# Minibinder design review: F0F1 ATP synthase subunit epsilon

The target was F0F1 ATP synthase subunit epsilon from an unclassified Spiroplasma.

Target sequence: MDSLEMRIVTPNGVFCDKLKIEQVTLPSTNGQITLLKNHMSLIGGLQLSYMKVKESKSKDFRYIHVHRGIFELDKNSLTIVTQNAYDVDSQGYKPNQK

Starting binder sequence: DEDEFFDELQKLMIKAVIRKNEKFGDLSEEDKKKIEEALAELFKFVRKHFPPDRAASILLGALDYIFGDDDIIFTADKIDKLFEKIKKLP

Co-folded model of the target and the binder:
């Protein structure tokens, strides 16, 4: 498999599964890290913040708020396990927030 | 569902602990098994004694000990010490 896929699992359900992405910048406990296809295997901790995601077939970035968690990238499969996940804008606010 | 969350969290936490320890030298298969068993007991206790939202928060909080600012080998003994702290939670 030669595309990066992302899965986000929360206690309330799977937020996304096998989401095809070109890249993601995520808030690791050691600082922000950008993951692309064919990145070496990695496991790390996730801080409460938001991710910047470039989906395949999209011109725009998607931003997803995440909580404390853990992530693993192995063989172009990115798994994120976190307490909560939801879509936000580029400033970290939920859609329709005034 | 919540079972999938806990199963995935346990799996990744085991891998993270093993990988952290391997920075200091190869682990024996016996040592890896001890780590797996210690984390399995921790997860079993927390999932049995706390409602799901609380259990998730407790187990995710344990990640601070794995990914925290330390150079210490994170052994089965350290997991047991964390377990003792968790037993004291209200």
């Amino acid at each position: 498999m030669d595309s990066l896929e992302m899965r986000i699992v929360t206690p309330n359900g799977v937020f996304c599964d096998k989401l095809k992405i070109e890249q993601v910048t995520l808030p690791s406990t050691n600082g922000q890290i950008t993951l692309l296809k064919n990145h070496m295997s990695l496991i790390g901790g996730l801080q409460l913040s938001y991710m910047k995601v470039k989906e395949s077939k999209s011109k725009d970035f998607r931003y997803i708020h995440v909580h404390r968690g853990i992530f693993e990238l192995d063989k172009n499969s990115l798994t994120i396990v976190t307490q909560n996940a939801y879509d936000v804008d580029s400033q970290g606010y939920k859609p329709n927030q005034k | 569902d919540e079972d999938e969350f806990f199963d995935e969290l346990q799996k990744l936490m085991i891998k993270a602990v093993i990988r952290k320890n391997e920075k200091f030298g190869d682990l024996s298969e016996e040592d890896k098994k001890k780590i797996e068993e210690a984390l399995a007991e921790l997860f079993k206790f927390v999932r049995k004694h706390f409602p799901p939202d609380r259990a998730a928060s407790i187990l995710l909080g344990a990640l601070d000990y794995i990914f925290g600012d330390d150079d210490i080998i994170f052994t089965a003994d350290k997991i047991d010490k964390l377990f003792e702290k968790i037993k004291k939670l209200p």

All structures and changes in binding described here were predicted computationally, and none was confirmed by measurement.

## Helices 1 and 3 against the target's strands

The first candidate, E4Y, was checked in silico and looked like a wash against the starting design. Glu4, on binder helix 1, had formed a salt bridge with target Arg7. Tyrosine hydrogen-bonded to that arginine instead and lay against target Val9 and Val14, while binder Ala56 lost contact with target Pro11. The exchange brought no net benefit, and Glu4 stayed.

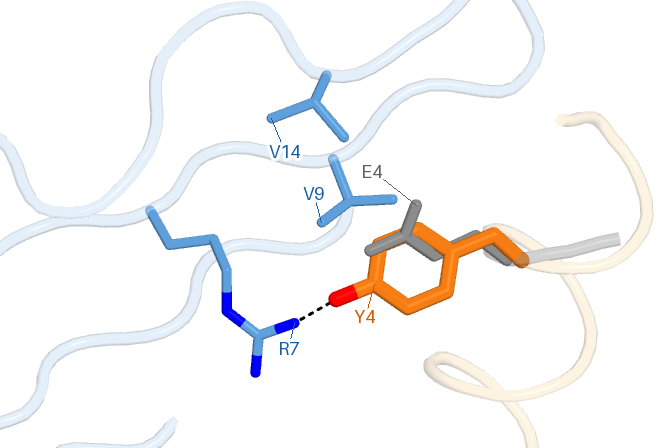
E4Y beside target Arg7, Val9 and Val14, with the old side chain gray, the new one orange and target residues blue, as in all the close-ups. Dashes in these pictures mark polar contacts in a single prediction; the text goes by what most predictions agree on, which may be fewer bonds.

Once G61A was made, the predicted interaction remained about as strong as in the best design so far. On binder helix 3, glycine and alanine alike only grazed target Arg68. Alanine generally suits a helix better, but the added methyl group found no new partner and was not kept.

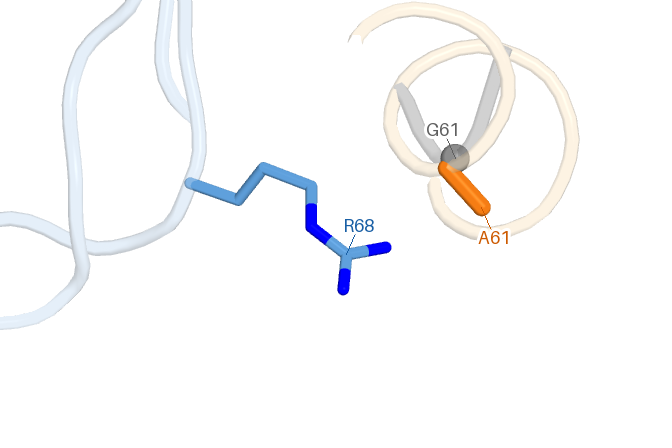
G61A near target Arg68.

The predicted affinity conferred by R19N, L60A and L63F together trailed that of the best design so far. On binder helix 1, Asn19 gave up the arginine's hydrogen bond to the backbone of target Ser41 and scarcely reached Ile43. On helix 3, Ala60 kept target Arg68 but lost Gln83. Phe63 retained target Ile70 and traded Gly69 for Gly44 and Gly45, which binder Phe67 no longer covered. The new ring may have displaced its neighbor, although no edit could be blamed individually. All three were dropped.

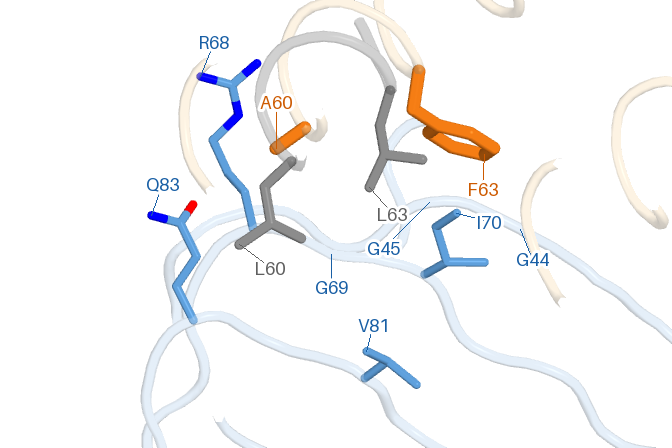
L63F and L60A with target Gly44, Gly45, Arg68, Gly69, Ile70, Val81 and Gln83.

K15R left the modelled stability of the complex essentially unchanged. Either side chain at this helix 1 position of the binder formed a salt bridge with target Glu72, so the two positive groups seemed interchangeable. Lys15 was retained.

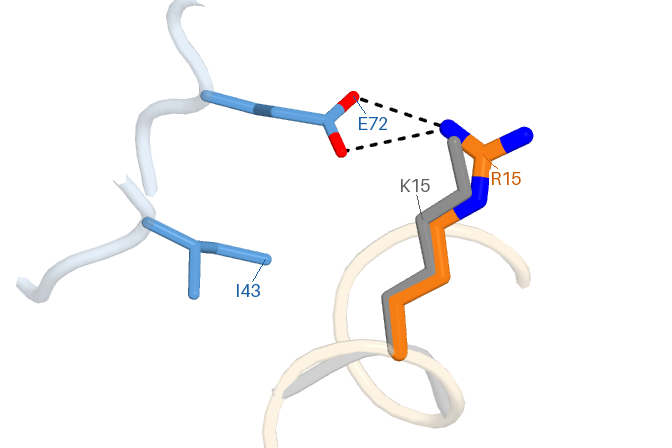
K15R beside target Ile43 and Glu72.

When the binder was modified by S57E, its predicted affinity held steady. Ser57 on binder helix 3 had skirted target Arg68 and Gln83, and glutamate only brushed Gln83. The new negative charge formed no salt bridge with the arginine, and the edit was set aside.

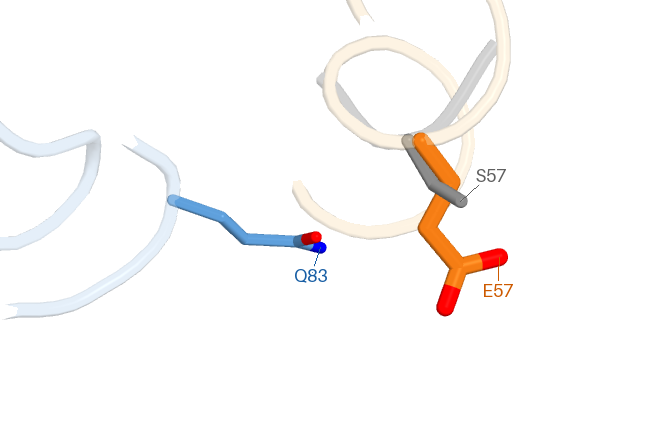
S57E near target Gln83.

## The target's Arg7 strand and Pro11 loop

Checked in silico, E4V also looked about even with the best design so far. Valine removed the binder's salt bridge from position 4 to target Arg7 and made only marginal contact with Arg7 and Val9. That bridge appeared dispensable, perhaps because binder Glu8 also paired with the arginine. The starting design remained the reference.

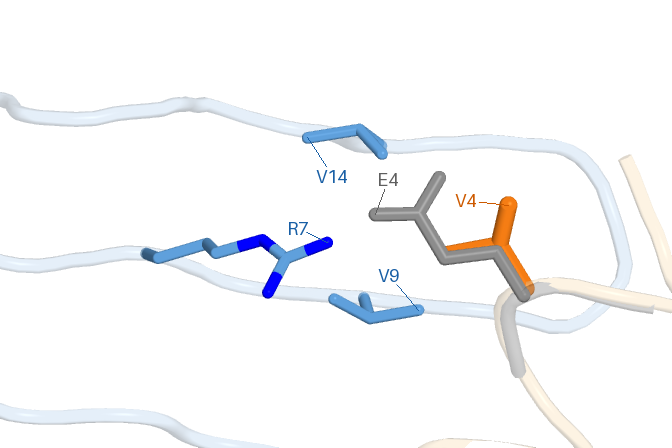
E4V with target Arg7, Val9 and Val14.

Once A56W was made, the predicted interaction was undermined. The small Ala56 on binder helix 3 had rested against target Pro11, whereas tryptophan lay against Gln83 instead. The indole was probably too bulky for the space beside the proline, and the edit was rejected.

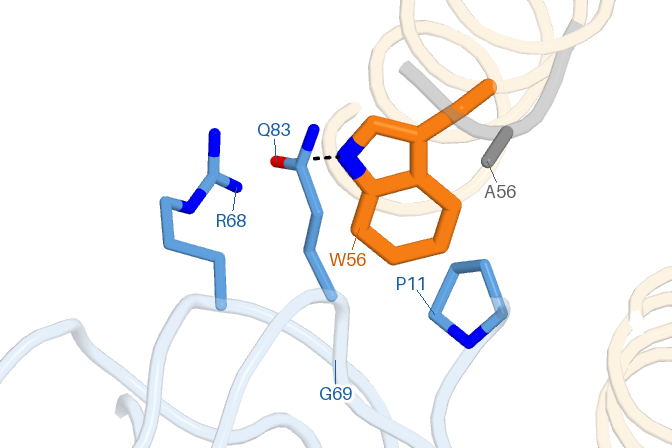
A56W among target Pro11, Arg68, Gly69 and Gln83.

The computed affinity conferred by E2P, E8K and S57D roughly equaled that of the best design so far. Binder Pro2 stayed at the fringe of target Pro11, as did Asp57 at Arg68 and Gln83. Lys8 reversed a charge and lost the salt bridge to target Arg7. Meanwhile, binder Glu4, Phe5 and Leu12 gained contact with target Val9, Thr82 and Ile43, respectively, which may have compensated. None of these edits was carried forward from this candidate.

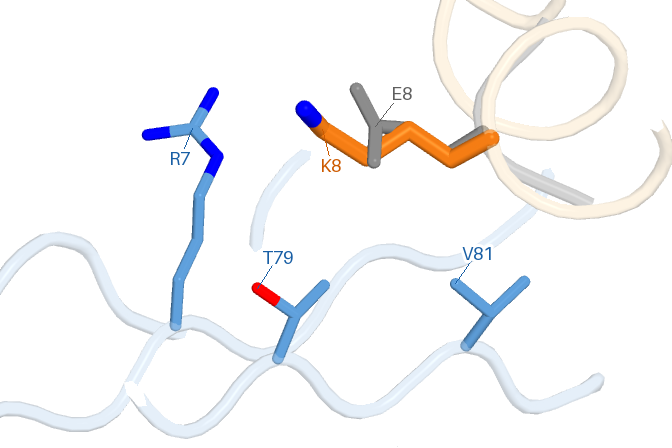
E8K beside target Arg7, Thr79 and Val81.

## A binder loop and the hydrophobic face

T75D was predicted to stabilize the complex. Position 75 lay in a binder loop, where neither threonine nor aspartate made steady contact with the target, so the contacts did not explain the gain. An effect on the loop's conformation or the binder's overall charge was possible but unproven. This candidate became the best design so far.

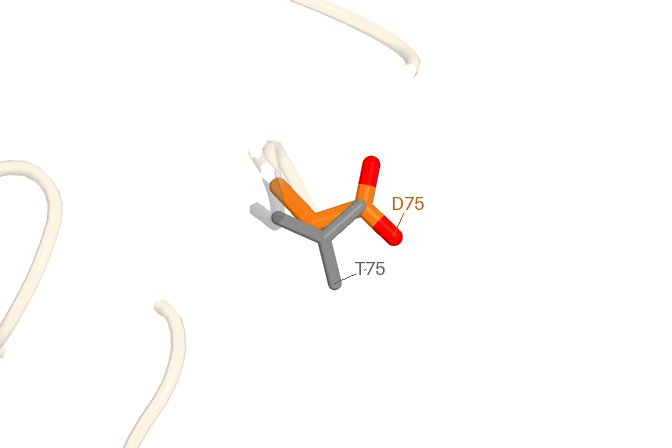
T75D, with no target residue close enough to be drawn.

With E8I, L12M and F67L added to that design, predicted affinity fell. Binder Ile8 exchanged the salt bridge to target Arg7 for contact with Val9 and Val81, and the bridge from binder Glu4 disappeared too. Met12 kept the leucine's partners, target Ile70 and Glu72, and also reached Phe71, Thr79 and Val81. Leu67 made no steady contact where phenylalanine had covered target Gly44, Gly45 and Ile70. Leaving Arg7 unpaired and uncovering the glycines were both plausible costs, but their effects could not be separated. The edits were discarded.

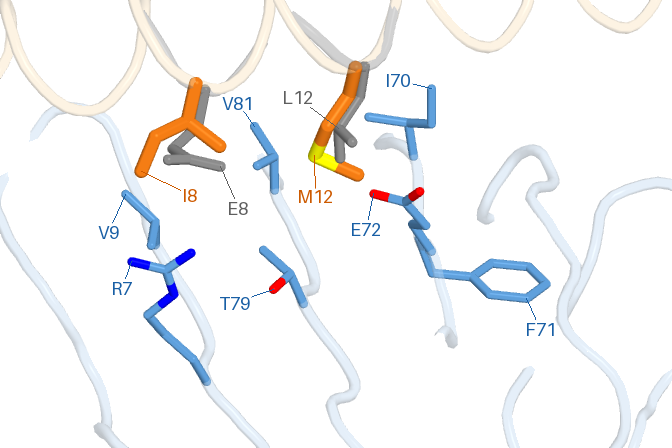
L12M and E8I with target Arg7, Val9, Ile70, Phe71, Glu72, Thr79 and Val81.

The combination of D1N, F5S and L12N, checked in silico, looked like a severe downgrade. No reliable bound arrangement emerged, so the new contacts could not be read. Binder Asp1 had been peripheral, but Phe5 had nestled against target Val9, Thr10, Pro11 and Val81, and Leu12 against Ile70 and Glu72. Replacing both hydrophobic residues with small polar ones probably removed much of what anchored helix 1. The candidate was abandoned.

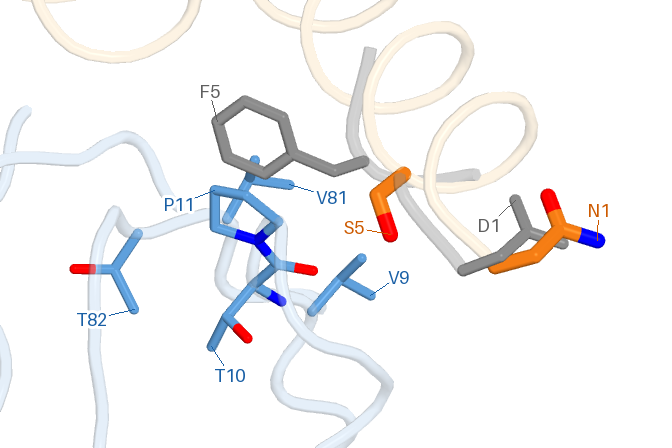
F5S and D1N, laid onto the earlier design's pose, with target Val9, Thr10, Pro11, Val81 and Thr82.

Once F67W was made, the modelled interaction weakened. Like phenylalanine, tryptophan covered target Gly44, Gly45 and Ile70. Elsewhere, binder Ala56 gained target Gln83, but Ala16 lost Ile43 and Leu63 lost Gly69. Glycines leave a flat surface that suits an aromatic ring, yet the larger ring may have shifted the surrounding helices. Phe67 stayed.

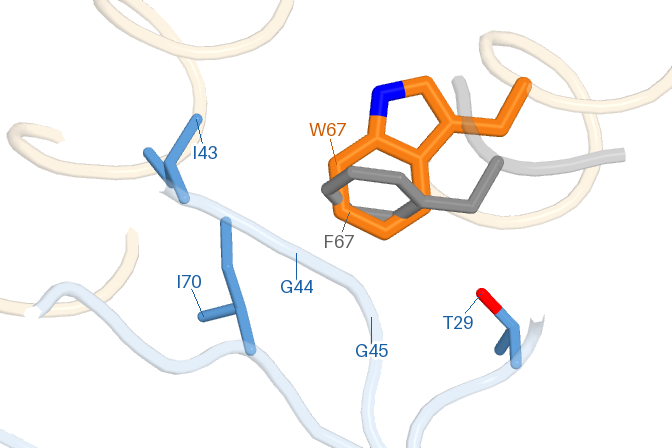
F67W with target Thr29, Ile43, Gly44, Gly45 and Ile70.

## The target's Arg68 and Gln83

The predicted affinity conferred by D1S, E2P and L60I exceeded that of the best design so far. At the binder's N-terminus, Ser1 remained on the margin of target Thr10, Pro11 and Gly13, and Pro2 on that of Pro11. Ile60 met target Arg68 and Gln83, just as leucine had. These unchanged partners offered little explanation. A better start to helix 1, the removal of two negative charges or a closer fit by isoleucine could each have contributed. All three edits joined T75D in the new best design so far.

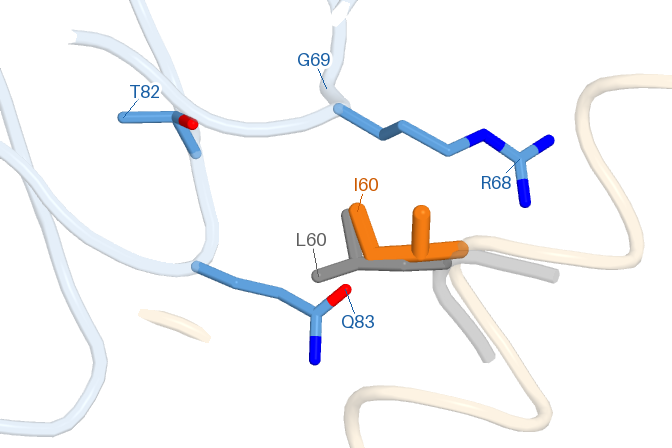
L60I beside target Arg68, Gly69, Thr82 and Gln83.

I60V made no clear difference to the predicted stability of the complex. The shorter side chain still reached target Arg68 and Gln83, while binder Pro2 settled against target Pro11 and Phe5 reached Gln83. Either beta-branched hydrophobic residue seemed adequate here, and Ile60 was kept.

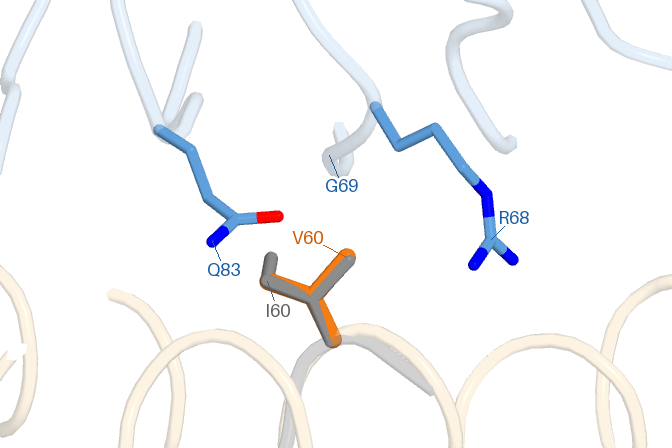
I60V with target Arg68, Gly69 and Gln83.

## Along the binder's first helix

E4Q took a negative charge off the binder, and predicted affinity held steady. Glutamine lost the salt bridge and only skimmed target Arg7, Val9 and Val14, and binder Glu8 no longer lay as closely against Arg7. As with tyrosine and valine, position 4 seemed not to need its charge. The edit was not adopted.

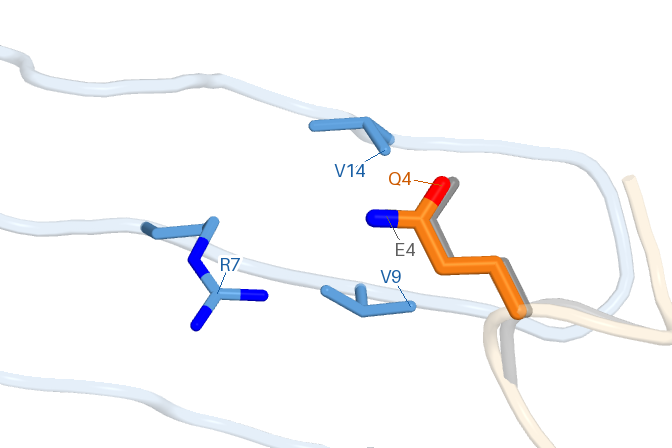
E4Q near target Arg7, Val9 and Val14.

Checked in silico, L12F looked like a large downgrade. Binder Phe12 kept target Ile70 and Glu72 and added Ile43. On helix 3, however, Phe67 came away from target Gly44 and Gly45, and Ser57 lost a hydrogen bond to target Gln83 that was present in the best design so far. The ring probably did not fit the leucine's space and disturbed how both helices sat. Leu12 was retained.

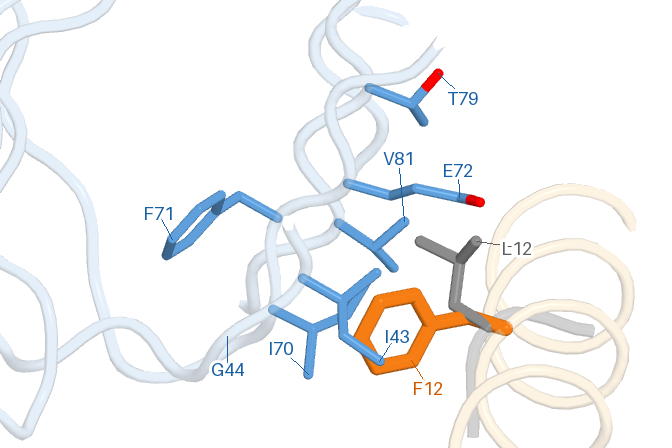
L12F among target Ile43, Gly44, Ile70, Phe71, Glu72, Thr79 and Val81.

Once R19S was made, the predicted interaction was largely preserved. In the best design so far, binder Arg19 lay against target Ile43 but no longer hydrogen-bonded to Ser41. Serine scarcely reached Ile43, suggesting that the long side chain had contributed little. The edit was not carried forward.

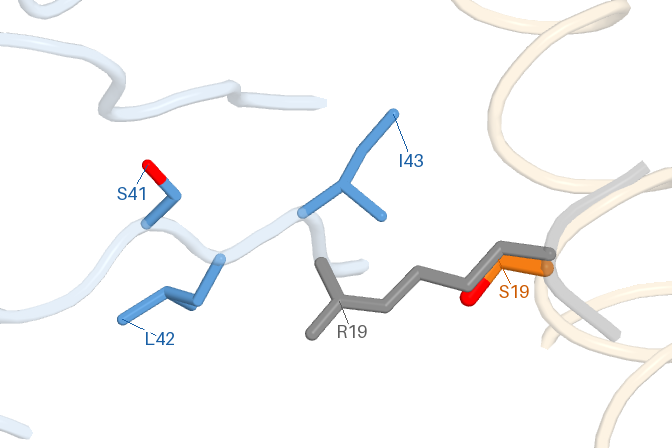
R19S beside target Ser41, Leu42 and Ile43.

## What the target wants from a binder

The best design overall carried D1S, E2P, L60I and T75D. It was predicted to bind far better than the starting design, with a confidently modelled interface.

Final binder sequence: SPDEFFDELQKLMIKAVIRKNEKFGDLSEEDKKKIEEALAELFKFVRKHFPPDRAASILIGALDYIFGDDDIIFDADKIDKLFEKIKKLP

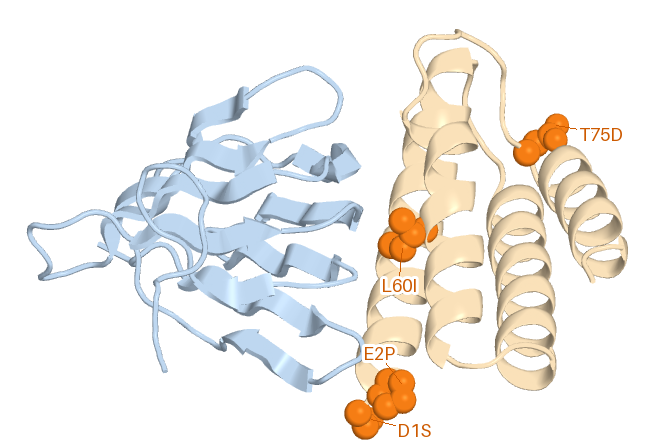
The final complex, with the target pale blue, the binder pale orange and side chains that differ from the start shown as orange spheres.

The predictions favored a closely fitted hydrophobic face across two binder helices. On helix 1, Phe5 covered target Val9, Thr10, Pro11, Val81 and Thr82, Leu9 met Val81, Leu12 met Ile70 and Glu72, and Ala16 met Ile43. On helix 3, isoleucine or valine at position 60 suited target Arg68 and Gln83, Leu63 met Gly69 and Ile70, and Phe67 lay over Gly44, Gly45 and Ile70. Positions 9 and 16 were never varied, and 5 and 63 only alongside other edits.

Around this face, the favored design matched the target's charges: binder Glu4 and Glu8 with Arg7, Lys15 with Glu72, and the untested Asp64 with Arg68. Arginine served equally at position 15, and binder positions 4, 19, 57 and 61 each tolerated a single edit. The predictions also favored Asp75 and the set of Ser1, Pro2 and Ile60, for reasons the contacts did not reveal.

They argued against extra bulk at binder positions 12, 56 and 67, and against the candidate that made positions 5 and 12 polar together. A side chain that reached more of the target was no assurance of better predicted binding, especially when Phe67 lost its place over the glycines.